Minibinder design against a Streptomycetaceae carrier domain-containing protein

The target is a carrier domain-containing protein from Streptomycetaceae.

Target sequence: MPVTAYPGLVAFIADKAEIPIEEVDPERTLEDLSLDSLTLIEIALYIQRAYGIEVPEGDLVLGQKLSEWAAYLDERSGR

Starting binder sequence: SNAQKMRLLRRLERAYPNQRILYRQELRELKRRLRAAGGGEEEEEEEEEEEGMSPAARLRRKIRKLKRKIKRLPEGRVAIRRQILALN

Predicted complex (target, then binder):
Amino acid sequence: MPVTAYPGLVAFIADKAEIPIEEVDPERTLEDLSLDSLTLIEIALYIQRAYGIEVPEGDLVLGQKLSEWAAYLDERSGR
Amino acid sequence: SNAQKMRLLRRLERAYPNQRILYRQELRELKRRLRAAGGGEEEEEEEEEEEGMSPAARLRRKIRKLKRKIKRLPEGRVAIRRQILALN
């Protein structure tokens, strides 16, 4: 549910992972989806462009669950 | 902010040359694992669902995905440089 608040991000991740959107499960990590650090930077750029949220170096890591990414974005958007 | 976007874009631009080296290293390792699993790289495509997929079939899928990543690197780098120019 928290990750569903970011449908553009979910779609972006699904495209990068080359999987159907429904397989982007909140309990999976980017590492589980076989994504790499280059893609992590691309996601950070997407987040800044799409949501206006700055992502400092090191704040997002490949081992975080997607639900934890959503919580991170909620916190920084001033929820 | 535009300053933060520029920092991310510059990081990304610097990462592209090294990423090709890393992808090629990973590709060699996947091919080695495929040979150890008894599979060939030129084996006919068997489009199986992920469940029930053999170790060799999973390795072939990873190799195909990695080859596509390598093929797309030049386009990605061009796009990043265009975005950098647009911010200046």
């Amino acid at each position: 549910m928290p990750v569903t608040a970011y449908p553009g991000l979910v779609a972006f991740i699904a495209d990068k992972a080359e999987i159907p959107i429904e397989e982007v499960d909140p309990e999976r990590t980017l590492e589980d989806l076989s994504l790499d650090s280059l893609t992590l930077i691309e996601i950070a750029l997407y987040i800044q462009r799409a949501y206006g949220i700055e992502v400092p170096e090191g704040d997002l890591v490949l081992g975080q669950k997607l639900s934890e990414w959503a919580a991170y974005l909620d916190e920084r958007s001033g929820r | 902010s535009n300053a933060q976007k520029m920092r991310l874009l510059r990081r990304l631009e610097r990462a592209y040359p090294n990423q090709r080296i890393l992808y090629r290293q990973e590709l060699r390792e996947l091919k080695r694992r495929l040979r150890a699993a008894g599979g060939g790289e030129e084996e006919e495509e068997e489009e199986e669902e992920e469940e029930g997929m053999s170790p060799a079939a999973r390795l072939r899928r990873k190799i195909r995905k990695l080859k596509r990543k390598i093929k797309r690197l030049p386009e990605g780098r061009v796009a990043i440089r265009r975005q950098i120019l647009a911010l200046n």

All structures and binding outcomes here come from a model, and none has been measured.

The first mutant, R72H+L73A, alters helix 2 of the starting binder, which the model cannot place confidently on the target, so neither old residue has known contacts. The mutant is predicted less likely to bind. Its placement is also uncertain, leaving the drop unexplained.

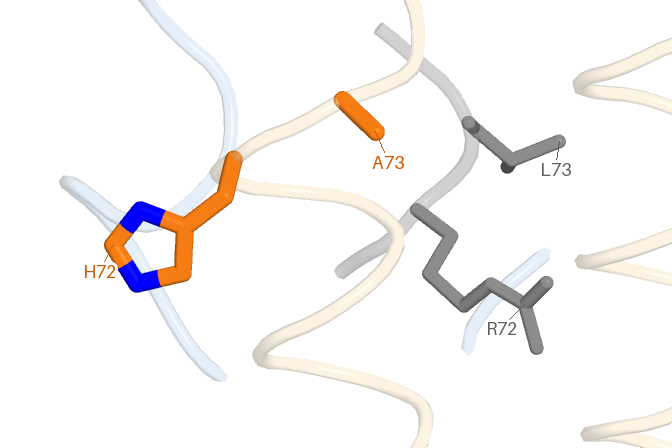
R72H+L73A with no target residue in range and the old binder overlaid on the new pose; close-ups show old side chains in gray, new ones in orange and target residues in blue. Throughout, dashed lines are the polar contacts of just the one model drawn; the discussion ignores those that don't recur across predictions.

Q4L replaces a polar residue of helix 1, again without known contacts. By the model, binding is about as likely as before. Leucine yields no reliable pose and is not kept.

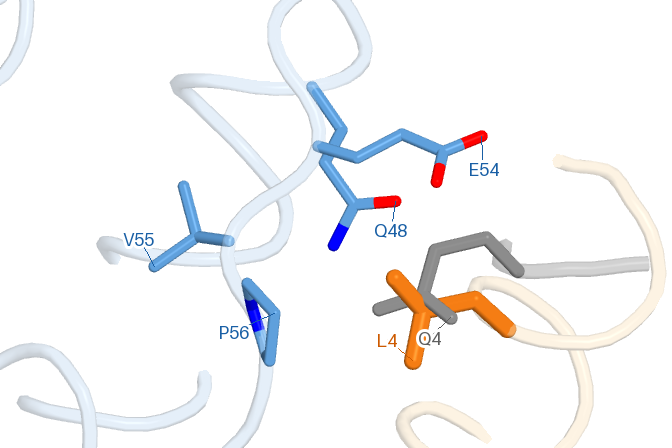
Q4L beside target Q48, E54, V55 and P56.

L9E puts a negative charge in place of a helix 1 leucine with no established partner. The model rates it less likely to bind than the start, and there is no dependable pose to show why.

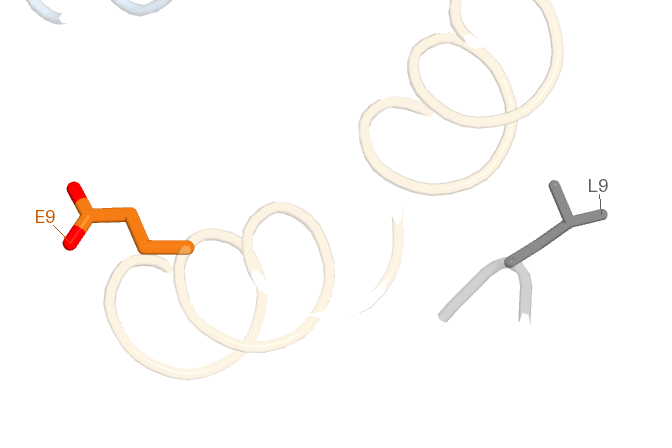
L9E, with the old binder overlaid and no target residue in range.

R11W+R72N removes an arginine from each helix, neither with known contacts. Binding becomes less likely in the model. The pose stays unresolved, and the substitutions cannot be judged separately.

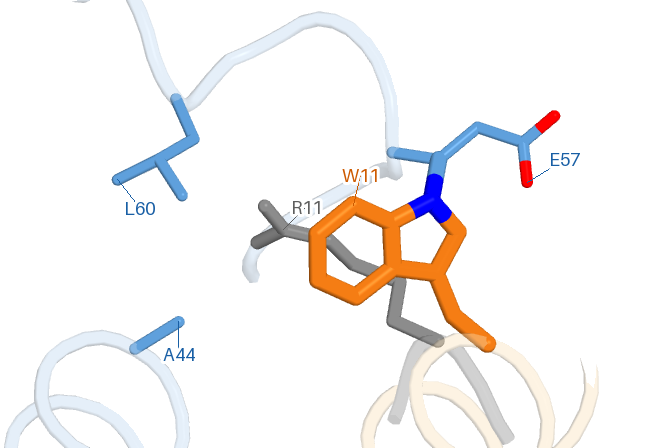
R11W near target A44, E57 and L60, with the old binder overlaid.

A15W+K65R enlarges a helix 1 alanine and swaps one positive residue for another in helix 2, both without established partners. This too is predicted less likely to bind, with no trustworthy contacts to interpret.

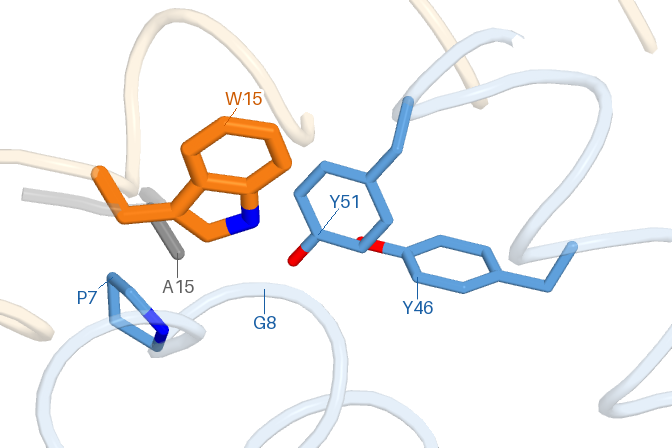
A15W near target P7, G8, Y46 and Y51, with the old binder overlaid.

R11N+L12M+Y23F+K65S changes residues in both helices of the still unplaced binder. The modelled chance of binding falls. No clear pose emerges, and the starting sequence remains the best design so far.

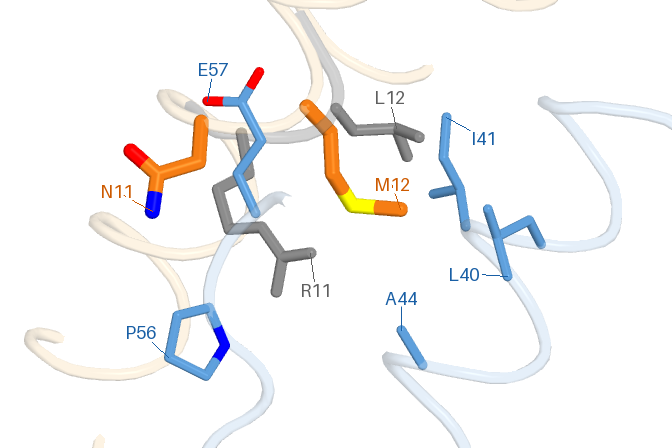
L12M and R11N near target L40, I41, A44, P56 and E57, with the old binder overlaid.

Q4Y+I21V changes two helix 1 residues whose contacts are unknown. The model finds this mutant more likely to bind, and it becomes the best design so far. A confident pose appears, with binder Y4 lying against target Q48, E54 and V55 and hydrogen bonding to the V55 backbone. Binder V21 makes no lasting contact. Tyrosine's ring and hydroxyl may anchor this end of the helix, though the substitutions are not tested apart.

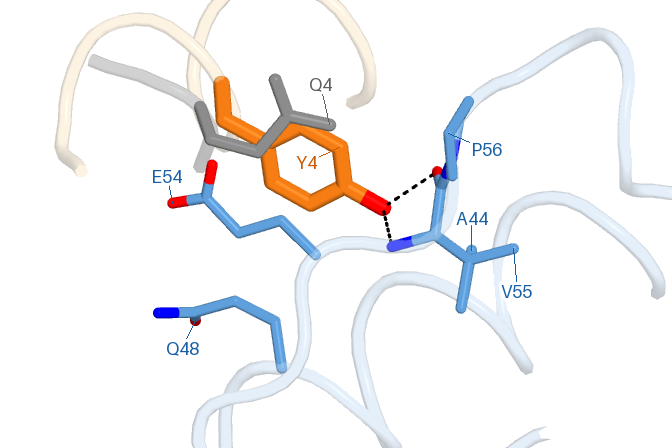
Q4Y among target A44, Q48, E54, V55 and P56.

Next comes K5L+L8Y+R68M+R72Q. Binder K5 grazes target L45 and Q48, binder L8 rests on target I41, A44, L45 and E57, and both arginines form salt bridges with target E18. The mutant is less likely to bind, by the model. Binder L5 meets target Q48 and binder Y8 hydrogen bonds to the backbone of target V55 and E57. However, both E18 bridges vanish, as does the one from binder R7 to target E57, and these losses may outweigh the gains.

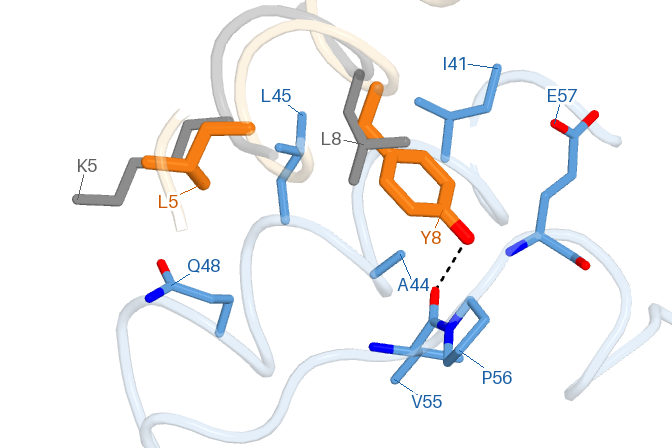
L8Y and K5L with target I41, A44, L45, Q48, V55, P56 and E57.

Y4E+V78P+R82A+Q83E replaces the tyrosine bonded to target V55 and three helix 2 residues with no steady contacts. Predicted binding becomes less likely. Binder E83 pairs with target R49, but binder E4 loses the backbone bond and sits beside the like charge of target E54. Repulsion is a plausible cause, as is proline straining helix 2.

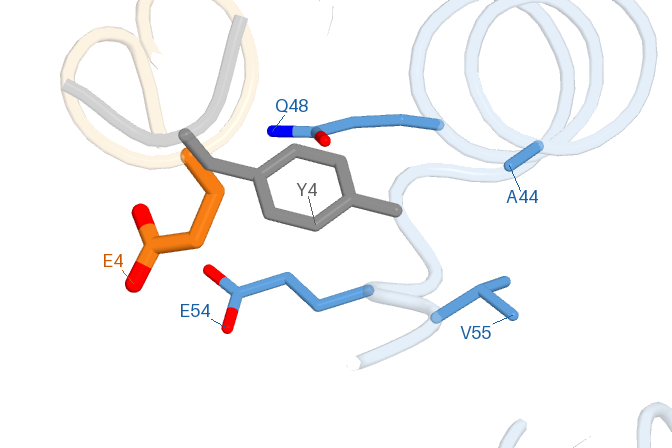
Y4E with target A44, Q48, E54 and V55.

In L8R+L12V+E50G+R72L, binder L8 starts on the patch around target A44, binder L12 on target L38, I41 and E42, and binder R72 paired with target E18. E50, in a binder loop, has no steady partner. The model lowers the chance of binding. Binder R8 bonds to the backbone of target V55 but leaves A44, the smaller binder V12 no longer reaches target E42, and position 72 loses its bridge. Thinner packing and lost charge pairing may both contribute.

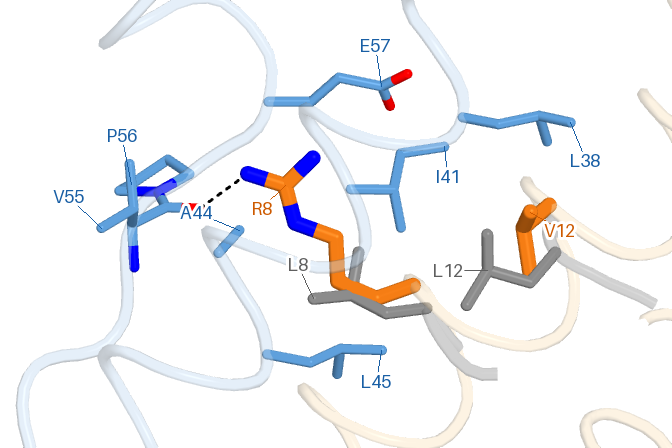
L8R and L12V with target L38, I41, A44, L45, V55, P56 and E57.

L12W alone enlarges the leucine that sits on target L38, I41 and E42. This mutant is far more likely to bind, by the model, and is carried forward. Tryptophan keeps those partners and adds a hydrogen bond to E42, while binder Q19 settles on target D36. A broad ring with an NH donor probably suits this spot, where hydrophobic side chains border an acid.

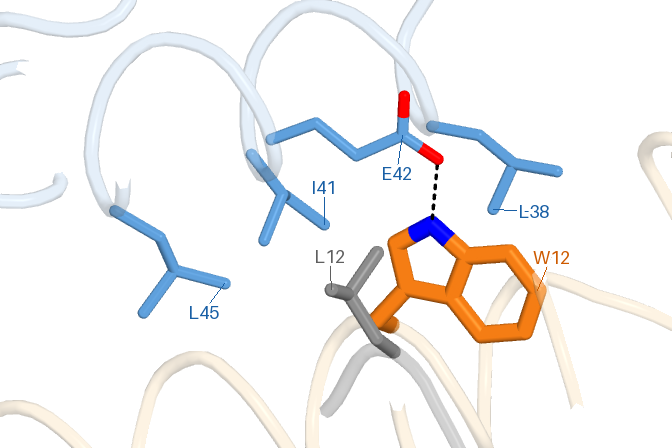
L12W with target L38, I41, E42 and L45.

G76K adds a side chain at a helix 2 position with no steady contact. The predicted chance of binding barely moves, and the substitution is left out. Binder K76 forms a salt bridge with target E42 but also approaches the positive target K16, while binder R72 loses a bridge to target D15. These effects may cancel.

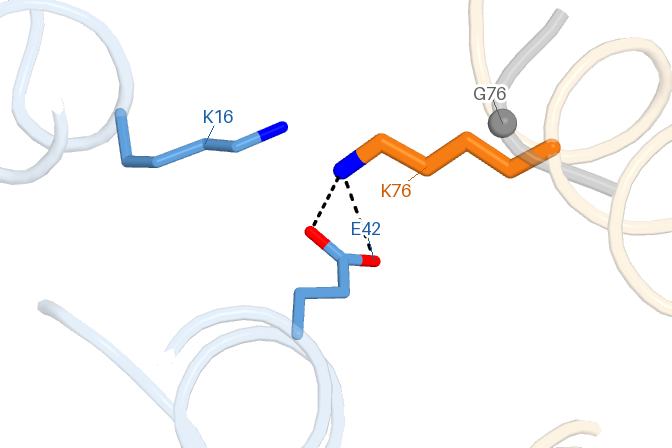
G76K with target K16 and E42.

R68G+L73F replaces an arginine paired with target E18 and a leucine that just brushes target L38. The model judges it less likely to bind. Binder F73 now presses on target L38, but binder G68 hardly reaches target E18. The lost bridge, or glycine's flexibility within a helix, may cost more than the ring adds.

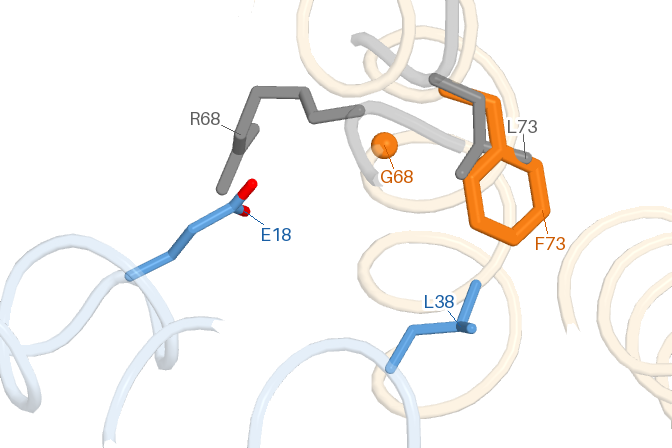
R68G+L73F with target E18 and L38.

Y4S+K5S+L8R+L73F changes the helix 1 residues that cover target A44, L45, Q48, E54, V55 and E57, plus the leucine near target L38. Binding is far less likely in the model, and the pose becomes uncertain. Shrinking two side chains and charging a third probably undermines that end of helix 1, though no single substitution can be blamed.

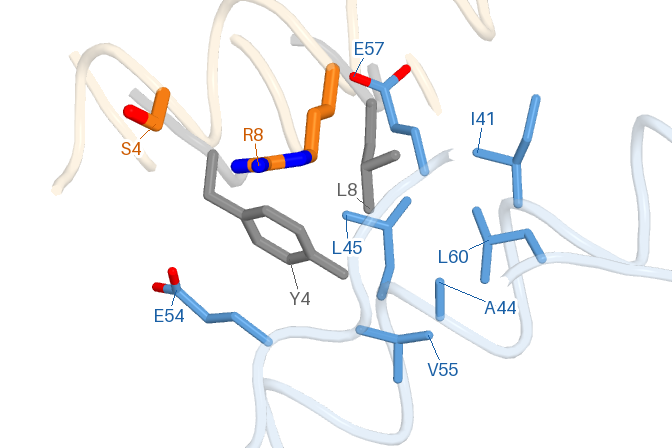
L8R and Y4S overlaid on the earlier pose, near target I41, A44, L45, E54, V55, E57 and L60.

Y4Q+R11W+Q19D+G76K restores the original glutamine in place of the tyrosine on target Q48, E54 and V55. Beforehand, binder R11 touches target I41 and pairs with E57, binder Q19 lies on target D36 and L38, and binder G76 has no steady partner. The mutant is predicted more likely to bind and becomes the best design so far, in a shifted pose. Binder W11 spreads across target L40, I41, A44, P56 and E57, while binder R14 takes over the E57 bridge and binder Q4 hydrogen bonds to target Q48.

Binder D19 hydrogen bonds to the side chain of target S37 and the backbone of S37 and L38. An aspartate suits the exposed NH groups at the start of a helix, which may offset the nearby charge of target D36. Binder K76 now pairs with that D36 and hydrogen bonds to target T39. G76K alone changed little, and R11W appeared earlier in a poorer mutant, so the gain may depend on the combination.

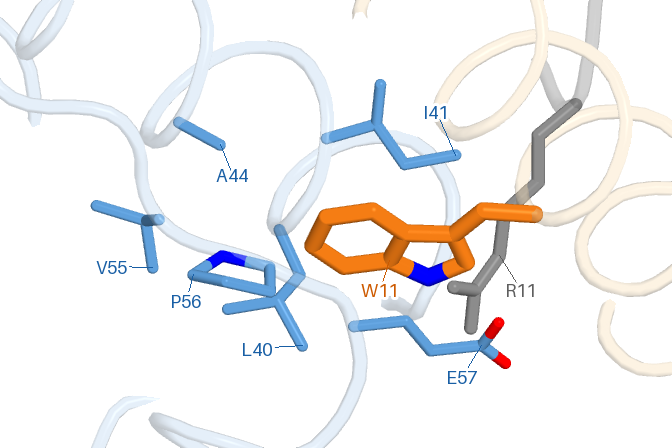
R11W with target L40, I41, A44, V55, P56 and E57.

N18I+E29S alters two helix 1 residues that make no steady target contact. By the model, binding is less likely. The new residues find no partners either, but the pose moves, breaking the bond from binder Q4 to target Q48 and taking binder W11 off target A44 and binder A15 off target S37. The effect seems indirect.

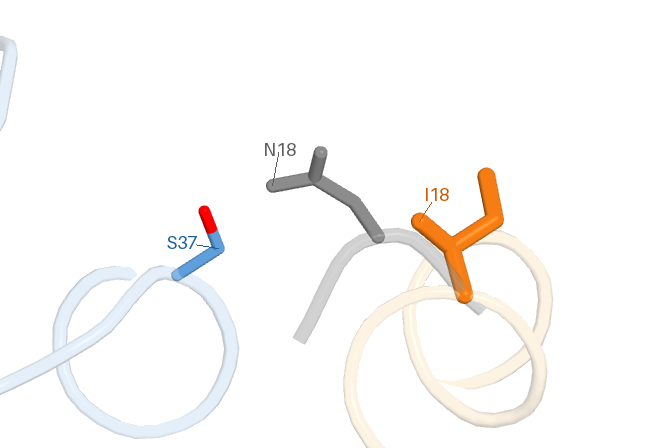
N18I near target S37.

N18I+K62R combines the same isoleucine with a conservative helix 2 substitution, also at a position without steady contact. The modelled chance of binding drops sharply. Neither new residue engages the target, and the same Q4, W11 and A15 contacts of the binder are lost. The contacts do not explain why this drop is larger.

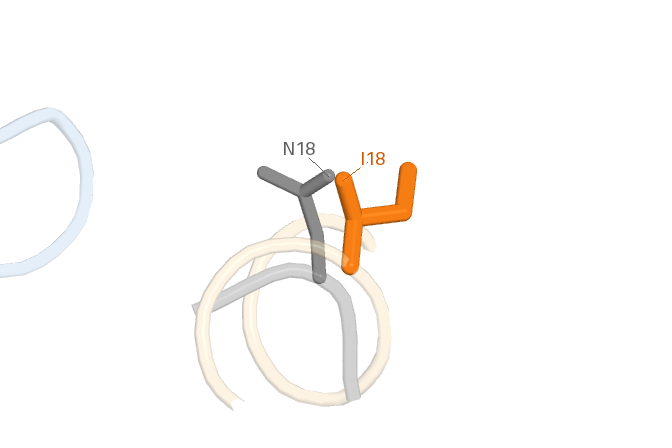
N18I, with the old binder overlaid and no target residue in range.

W12Y+Y23P+K76N+Q83V replaces binder W12, now only skimming target L38 and I41, and three residues with polar contacts. Binder Y23 bonds to target D36, binder K76 to target D36 and T39, and binder Q83 to target R49. The model makes this mutant far less likely to bind and cannot place it reliably. Losing these bonds together, with a proline in helix 1, could account for that.

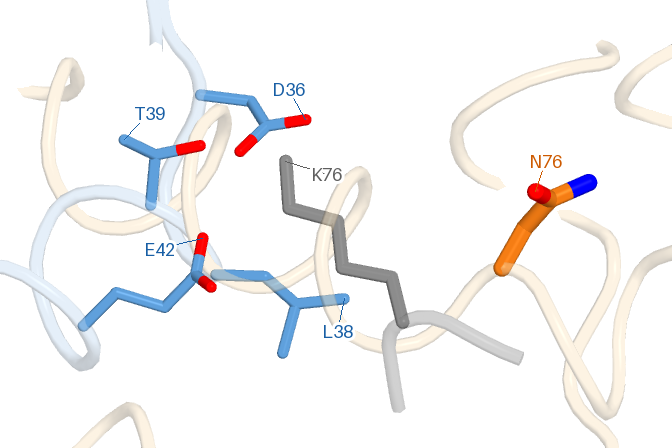
K76N overlaid on the earlier pose, near target D36, L38, T39 and E42.

N18I+E51A changes binder N18 and a loop glutamate, both without steady partners. It is predicted less likely to bind. The new residues stay off the target, but the pose shifts, and the binder loses its Q4 bond to target Q48, its R7 bridge to target E54 and its W11 contact with target A44. N18I is the common suspect in these shifts, although it is never tested alone.

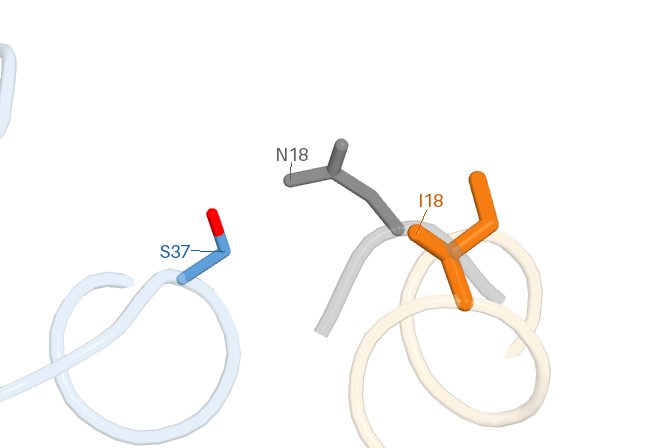
N18I beside target S37.

The best design overall is the Y4Q+R11W+Q19D+G76K mutant, which differs from the start by R11W+L12W+Q19D+I21V+G76K. It has a confident predicted interface and is far more likely to bind than the start, by the model.

Final binder sequence: SNAQKMRLLRWWERAYPNDRVLYRQELRELKRRLRAAGGGEEEEEEEEEEEGMSPAARLRRKIRKLKRKIKRLPEKRVAIRRQILALN

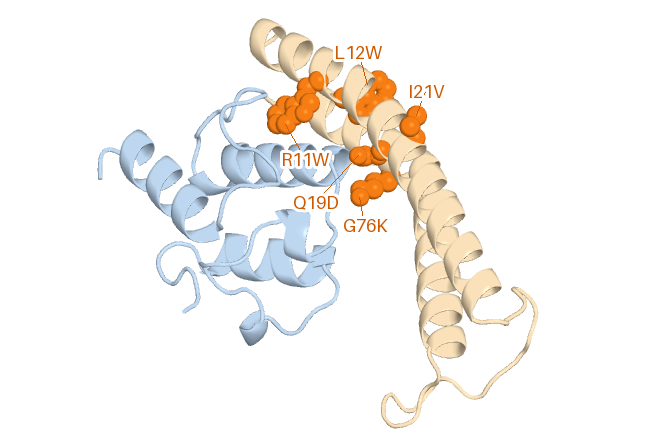
The final complex, with the target pale blue, the binder pale orange and side chains that differ from the start as orange spheres.

The predictions favor a binder that covers the target's helix from S37 to R49 with hydrophobic side chains. Binder W11 lies over target L40, I41, A44 and P56, binder A15, Y16, L73 and I80 surround target L38, and binder I84 and L87 cover target L45. Tryptophan at binder position 12 gives the clearest single gain, although it makes little contact in the final pose.

Around that patch, the predictions favor matched polar groups: binder R7 and R14 for target E54 and E57, binder K76 and Y23 for target D36, binder D19 for the target backbone at S37 and L38, and binder Q4 and Q83 for target Q48 and R49. The features to avoid, all inferred from combined substitutions, are an acid beside target E54, proline within the helices, arginine at binder position 8, isoleucine at binder position 18 and the removal of arginines paired with target E18.